The starting design is a 74-residue helical minibinder modelled against small ribosomal subunit protein uS9.

Target: MQKKQKEPIQSVQVFGRKKSATAVAYCKRGRGNLRVNGRPLELVEPRVLQYKLQEPILLLGKEKFSGVDIRVRVNGGGHVAQIYAIRQAISKALVAYYQKYVDEASKKEVKDILIQYDRTLLVADPRRCEPKKFGGPGARARYQKSYR

Starting binder: EDLMEELFGSSEEEGNPQYRRVRRQFLRMSRDGEELSAESARIFIAYFRARASRSSVYARFARIYEGFLEELEQ

Predicted structure:
Amino acid sequence: MQKKQKEPIQSVQVFGRKKSATAVAYCKRGRGNLRVNGRPLELVEPRVLQYKLQEPILLLGKEKFSGVDIRVRVNGGGHVAQIYAIRQAISKALVAYYQKYVDEASKKEVKDILIQYDRTLLVADPRRCEPKKFGGPGARARYQKSYR
Amino acid sequence: EDLMEELFGSSEEEGNPQYRRVRRQFLRMSRDGEELSAESARIFIAYFRARASRSSVYARFARIYEGFLEELEQ
Repeated sequence: MQKKQKEPIQSVQVFGRKKSATAVAYCKRGRGNLRVNGRPLELVEPRVLQYKLQEPILLLGKEKFSGVDIRVRVNGGGHVAQIYAIRQAISKALVAYYQKYVDEASKKEVKDILIQYDRTLLVADPRRCEPKKFGGPGARARYQKSYR
Repeated sequence: EDLMEELFGSSEEEGNPQYRRVRRQFLRMSRDGEELSAESARIFIAYFRARASRSSVYARFARIYEGFLEELEQ
């Protein structure tokens, strides 16, 4: 047996999120395959939102993705929220891959194009940053939150 | 960022060695380019399934890594 695997697979894992929809993208060196939940990106429904889902690819061009395979799994939320989570996960995955395995100039180019078009491709909705603490019964809730 | 806090921000688990190991491995896959393997996926699935009744975020992550495991084994 010979050790042909001297090099680790160049990969990254990132997350996308919208409301309760959660997407995990696993991006590795590859041939430009983009998949969501085991299906090609082009088959993700609803079809009326395909243009939204395709935004990272259309903005950057297919060539930017030709060196990676991205697998996304999404769960939770409704169909619209899932599309937003997926597109965020894809965008973050490419930026992270370029940062780690390509170079800073190429990463900056990609990131700037995406952010200039729509910040939510890379950055979470600011309204999520306001934590609303619970105040109701029913949790393990005899636990009081105020230990003074 | 926010998800890491939801998954691993509970002070109640700080003393659990499995919690610390899973959190560390999860961070390495996110930050240090550690490869997703079938073994990693199984560890994550078991960890998140055990906690799925506490919060839907754990149930979602269990299902996500179940899907990745199926893809890795094909």

All structures and effects described here come from computational predictions assessed at the interface, not from measurements.

The binder lies across the target's β-sheet. Its fourth helix sets F61, I64 and F68 around target V24, while R60 and E71 make polar contacts at either end of that stretch. Binder L3 and E6, in the first helix, meet target R17, and L3 shares target F15 with F26 of the second helix. The loop after that helix runs past target I9 and Y26. Each trial modifies the parent, meaning the best design up to that point.

## Trial 1

Q: Would the E34Q/E35S/E71I variant bind better or worse than the parent?

A: Far worse, in the prediction, so the parent stays. Binder loop residues E34 and E35 graze target S11 and rest against I9, respectively. Binder E71 forms salt bridges with target R71 and R73 and a hydrogen bond to the G38 backbone, none of which isoleucine can supply. The variant has no reliable placement, and the blame cannot be divided among its replacements.

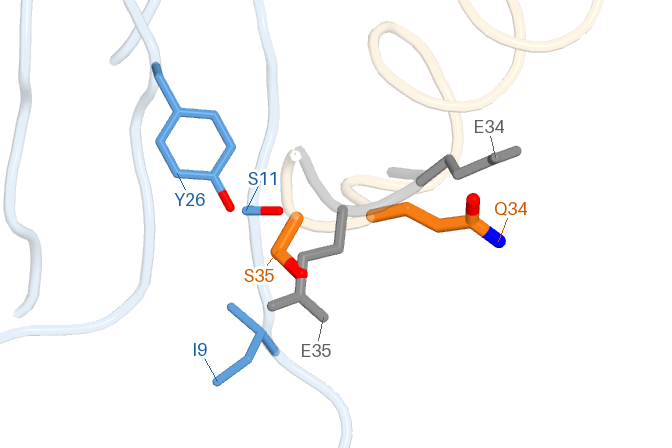
E34Q and E35S near target I9, S11 and Y26, with old side chains gray, new ones orange and target residues blue. In every panel, a dashed line is a polar contact in that particular model; a bond that most other predictions lack is treated as absent in the text.

## Trial 2

Q: Suppose we are deciding whether to order G67D. How does it compare?

A: Predicted binding drops steeply, and we keep the parent. Binder G67, in the fourth helix, just brushes target R73. Aspartate might seem a natural partner for arginine, yet no convincing complex emerges. Perhaps the helix lies too close here to accommodate a side chain.

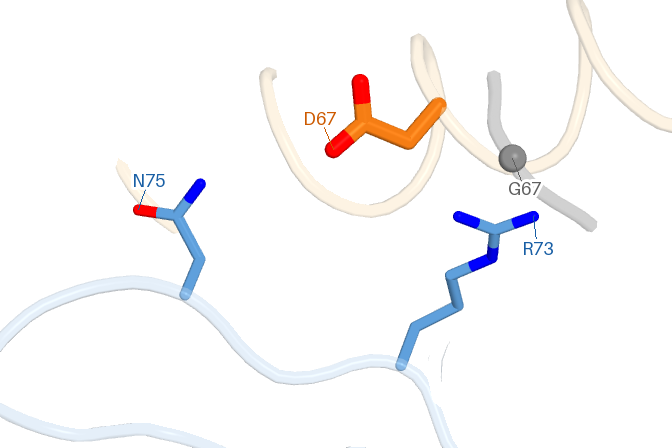
G67D beside target R73 and N75.

## Trial 3

Q: Is D32F neutral as far as binding goes?

A: No, it is predicted to be detrimental and is dropped. Both aspartate and phenylalanine at this binder loop position only skim target K100, so the contacts do not explain the decline. Losing a negative charge near a lysine may contribute.

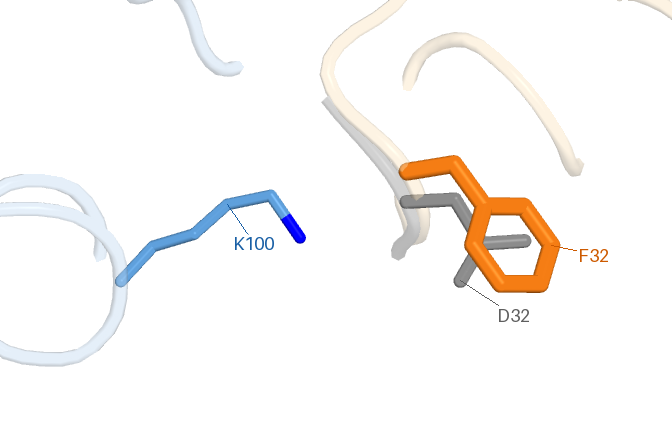
D32F near target K100.

## Trial 4

Q: Is the binder worse after D2H/E35K/Y65L?

A: Yes, its computed binding is much worse, and the parent stands. Binder D2 lies at the fringe of target R17, E35 leans on I9, and Y65 in the fourth helix hydrogen-bonds to Q13. The variant cannot be docked with confidence. Removing acids and adding a lysine may suit this basic target poorly, and leucine lacks tyrosine's hydroxyl, but these effects are not separated.

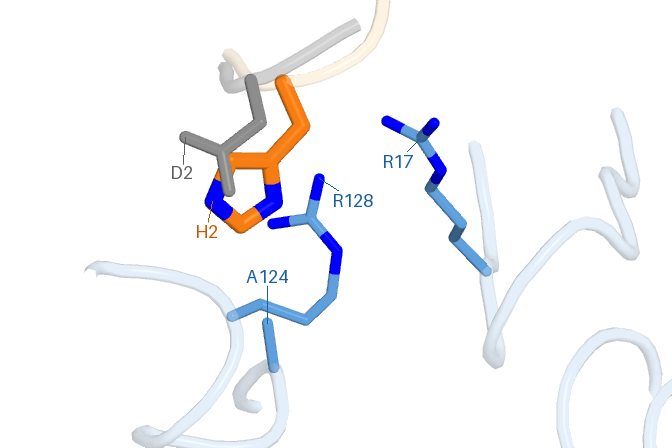
D2H near target R17, A124 and R128, with the variant laid onto the earlier design's pose.

## Trial 5

Q: Is M29L/G67Q worth making?

A: Probably not, since binding is predicted to fall sharply, and the pair is set aside. Binder M29 in the second helix scarcely reaches target V12 and Q13, whereas L29 meets Y26. Binder Q67 lies against target R73, and the loop gains backbone hydrogen bonds to I9 and Y26. However, binder F68 loses touch with target Y26. Crowding at position 67 would fit the aspartate result too, though neither replacement is isolated here.

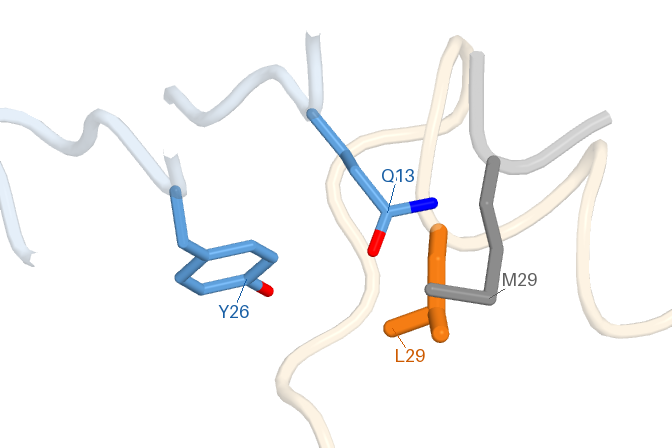
M29L with target Q13 and Y26.

## Trial 6

Q: Does R63S/F68M improve recognition of the target?

A: No, modelled recognition worsens greatly, so neither is kept. In the fourth helix, binder R63 rests on target N75, and F68 spreads over V24, Y26, R71 and R73. Serine has little reach and methionine has no flat ring. Either loss could explain why the variant finds no dependable position.

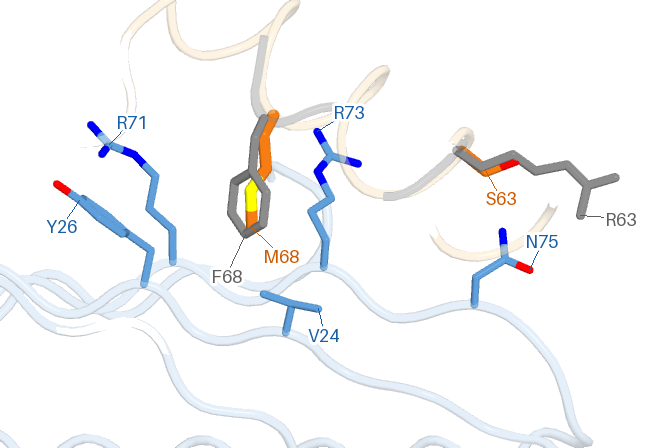
R63S and F68M over target V24, Y26, R71, R73 and N75.

## Trial 7

Q: Would R31K/E71F bind better or worse than the parent?

A: Far worse, by prediction, and we move on without it. Binder R31 in the second helix has only a glancing contact with target K100, and lysine preserves its charge. Phenylalanine at binder position 71 removes the acid facing target R71 and R73. That is the likelier reason the binding mode becomes uncertain, although the changes come together.

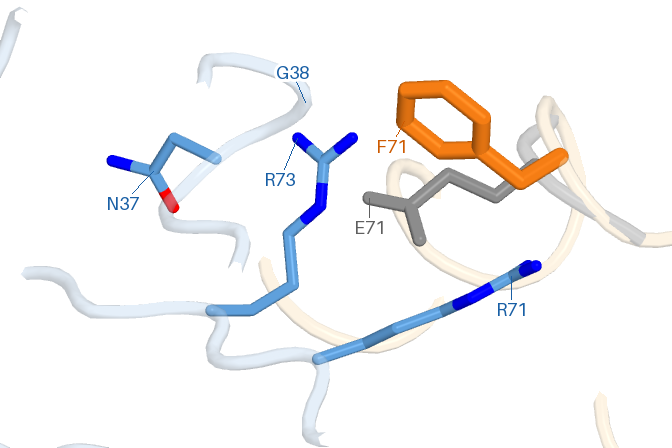
E71F near target N37, G38, R71 and R73.

## Trial 8

Q: If we order L3I/M29L, what should we expect?

A: Predicted binding improves, and this becomes the parent. Binder I3 keeps leucine's contacts with target F15 and R17. Binder L29 settles against target Q13 and Y26, where methionine made little contact. Nearby, binder G33 forms a backbone hydrogen bond with target I9, and E35 a salt bridge with K28.

The new contacts suggest that leucine helps seat the loop, though L3I may share the credit. M29L is evidently tolerable, which casts more suspicion on G67Q in trial 5.

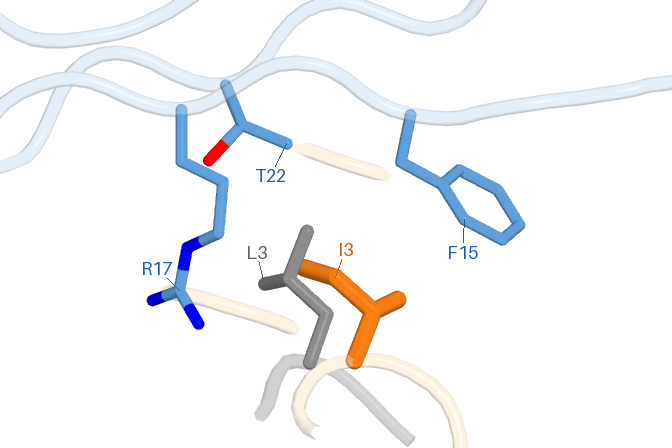
L3I against target F15, R17 and T22.

## Trial 9

Q: Is S30V a neutral replacement?

A: No, it lowers predicted binding and is not retained. Binder S30 in the second helix hydrogen-bonds to target Q13, while valine contacts F15 instead. The loop picks up backbone bonds to target K100 and S11, but the previous trial's links to I9, Y26 and K28 disappear. Valine's branching close to the backbone may sit awkwardly in this helix and shift its neighbours.

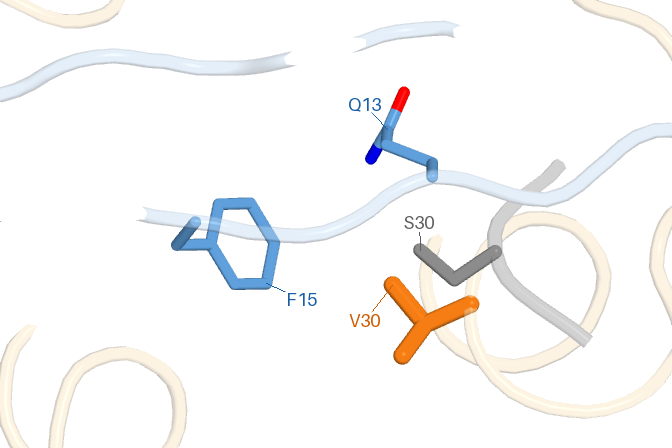
S30V beside target Q13 and F15.

## Trial 10

Q: Does E6W/I64Q/F68W leave us with a worse binder?

A: Yes, far worse in the model, so the parent is unchanged. Binder E6 forms a salt bridge with target R17, I64 nestles among T22, V24, R73 and N75, and F68 covers V24 and R73. The variant removes a charge, puts a polar group at the centre of the interface and enlarges a ring. Any of these could account for the lack of a credible complex.

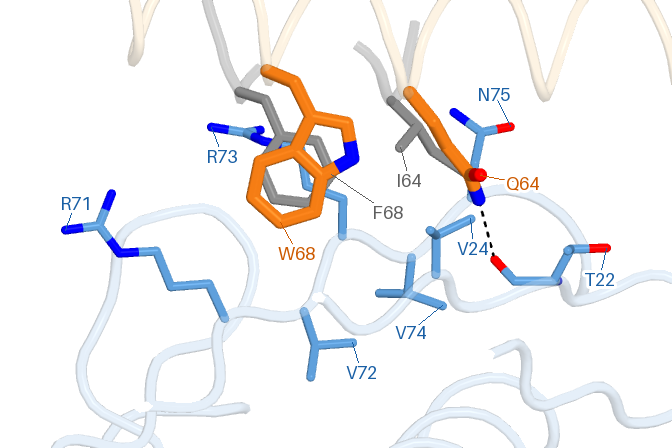
I64Q and F68W over target T22, V24, R71, R73 and N75.

## Trial 11

Q: What about F68L on its own: is it worth it?

A: Probably not; a large loss of binding is predicted, and phenylalanine stays. Binder L68 still reaches target R73 but trades V24 for Y26, while G33 gains a backbone bond to S11. Phenylalanine's size and flat shape seem suited to spanning the valine and the arginine. The variants containing methionine or tryptophan here are consistent with that reading.

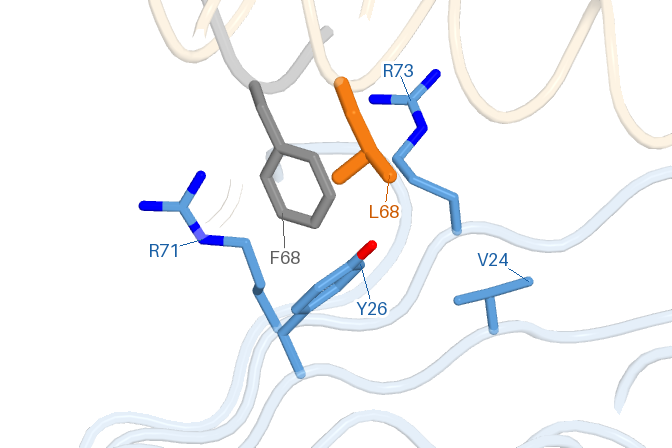
F68L among target V24, Y26, R71 and R73.

## Trial 12

Q: Does F26M confer improved recognition?

A: Yes, predicted recognition improves, making this the new parent. Binder M26 keeps the contact with target F15 and adds a hydrogen bond from its backbone to Q13. Binder L29 now pairs backbone to backbone with Q13, and Y65 hydrogen-bonds to target Y26. A slimmer, flexible side chain may let the second helix settle closer to the strand.

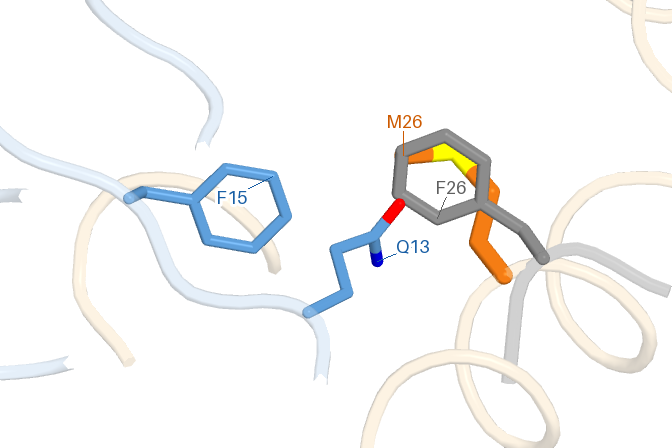
F26M next to target Q13 and F15.

## Trial 13

Q: Would the E71S variant bind better or worse?

A: The prediction is far worse, so glutamate remains. With serine replacing the binder side chain that joins target G38, R71 and R73, no trustworthy arrangement is found. This trial isolates the position. Together with the isoleucine and phenylalanine variants, it suggests that the site needs glutamate's charge and reach.

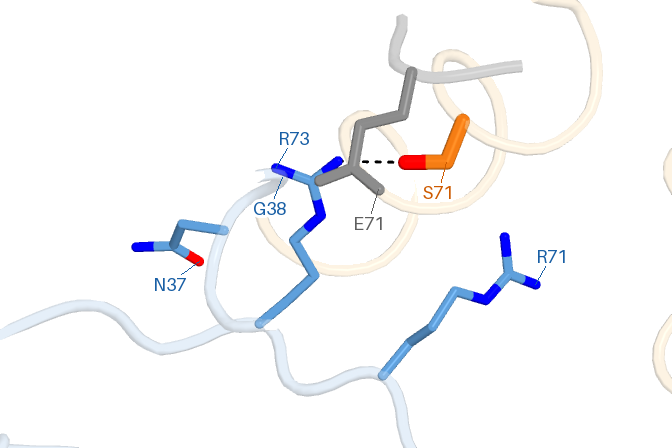
E71S near target N37, G38, R71 and R73.

## Trial 14

Q: We could order E73L. Would it bind better or worse?

A: Neither; predicted binding is about the same, and we stay with the parent. Binder position 73, near the end of the fourth helix, makes no lasting target contact as glutamate or leucine. An acid's value appears to depend on what it faces.

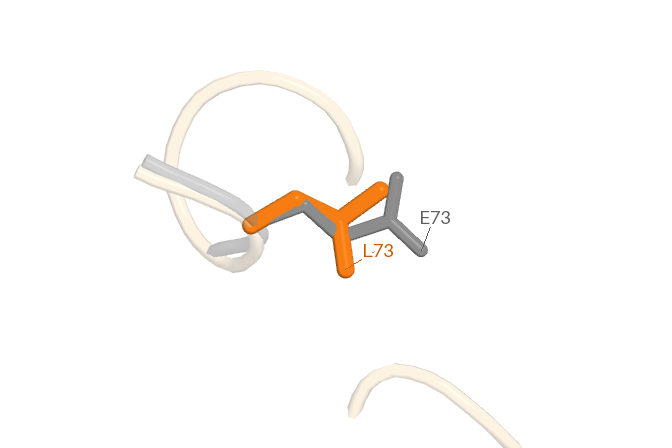
E73L, with no target residue close enough to be drawn.

## Trial 15

Q: Is I3E/M4R/R31W neutral for binding?

A: No, it is computed to be strongly detrimental and is discarded. Binder E3 keeps its contacts with target F15 and R17 and adds a salt bridge to K92, but R4 loses methionine's contact with F15. Binder W31 retains a backbone bond to target K100 and also lies against it. Although binder L36 gains a bond to target Y26, the bonds from M26 and S30 to Q13, and from Y65 to Y26, vanish. Charges around F15 may spoil a hydrophobic patch, but no replacement is tested alone.

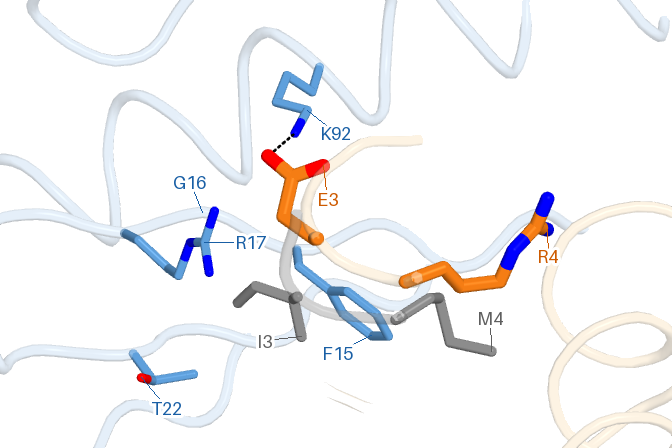
I3E and M4R near target F15, R17, T22 and K92.

## Trial 16

Q: Is the binder worse after S30E/S40L/S55G?

A: No, it is predicted to bind better, and all three are kept. Binder E30 gives up serine's hydrogen bonds to target Q13 and only grazes V12 and Q13. Binder positions 40, in the third helix, and 55, in a loop, make no persistent target contact before or after.

The backbone of binder E34 gains bonds to target S11 and Y26, and that of L36 to Y26. Meanwhile the links from binder M26 to Q13, L29 to Y26 and E35 to K28 are lost. A better seated loop may outweigh those losses, but we cannot credit any one replacement. Serine's bonds are evidently dispensable in this setting.

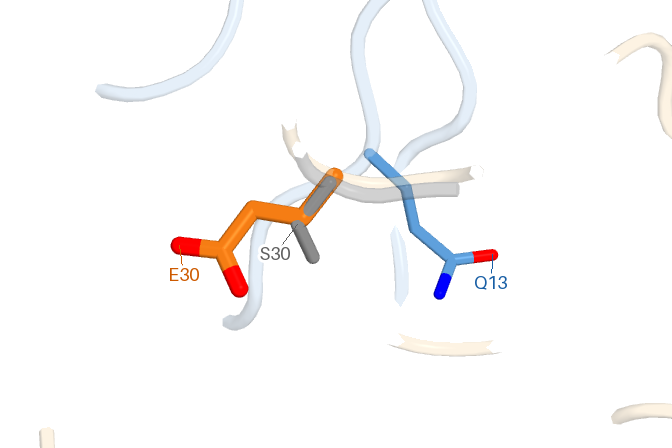
S30E beside target Q13.

## The resulting design

The best design overall carries L3I/F26M/M29L/S30E/S40L/S55G. It is predicted to bind far better than the start, with a confidently modelled interface.

Final binder: EDIMEELFGSSEEEGNPQYRRVRRQMLRLERDGEELSAELARIFIAYFRARASRGSVYARFARIYEGFLEELEQ

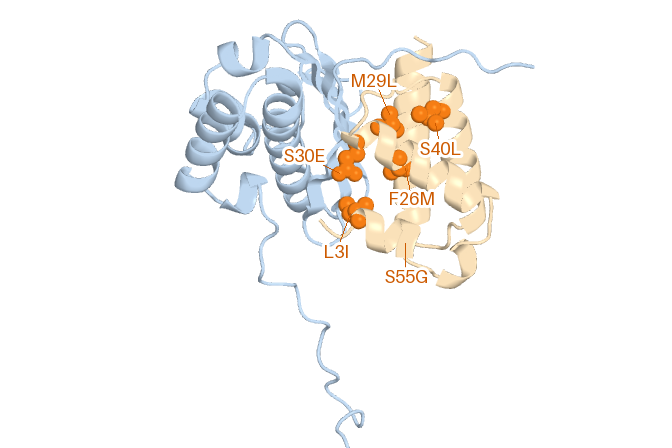
The whole final complex, with the target pale blue, the binder pale orange and side chains that differ from the start as orange spheres.

## What this target wants

The predictions favor a fourth helix fitted closely to the sheet, with phenylalanine at binder position 68 over target V24 and R73, glutamate at 71 facing the arginines, and glycine at 67. Binder F61 and I64 complete the hydrophobic centre, flanked by polar contacts from R60, R63 and Y65, though none of these is tested alone.

Around target F15, the favored design has hydrophobic I3, M4 and M26, with the clearest evidence for methionine at 26. Acidic binder E6 pairs with target R17. Binder L29 lies against target Q13, and the following loop uses its backbone to bond with I9, S11 and Y26.

The predictions argue against removing the charge at binder position 71, replacing the ring at 68 or adding bulk at 67, and also against valine at 30 and phenylalanine at 32. Charges beside target F15 are suspect too. An added salt bridge or contact is no guarantee of improvement when the rest of the interface shifts with it.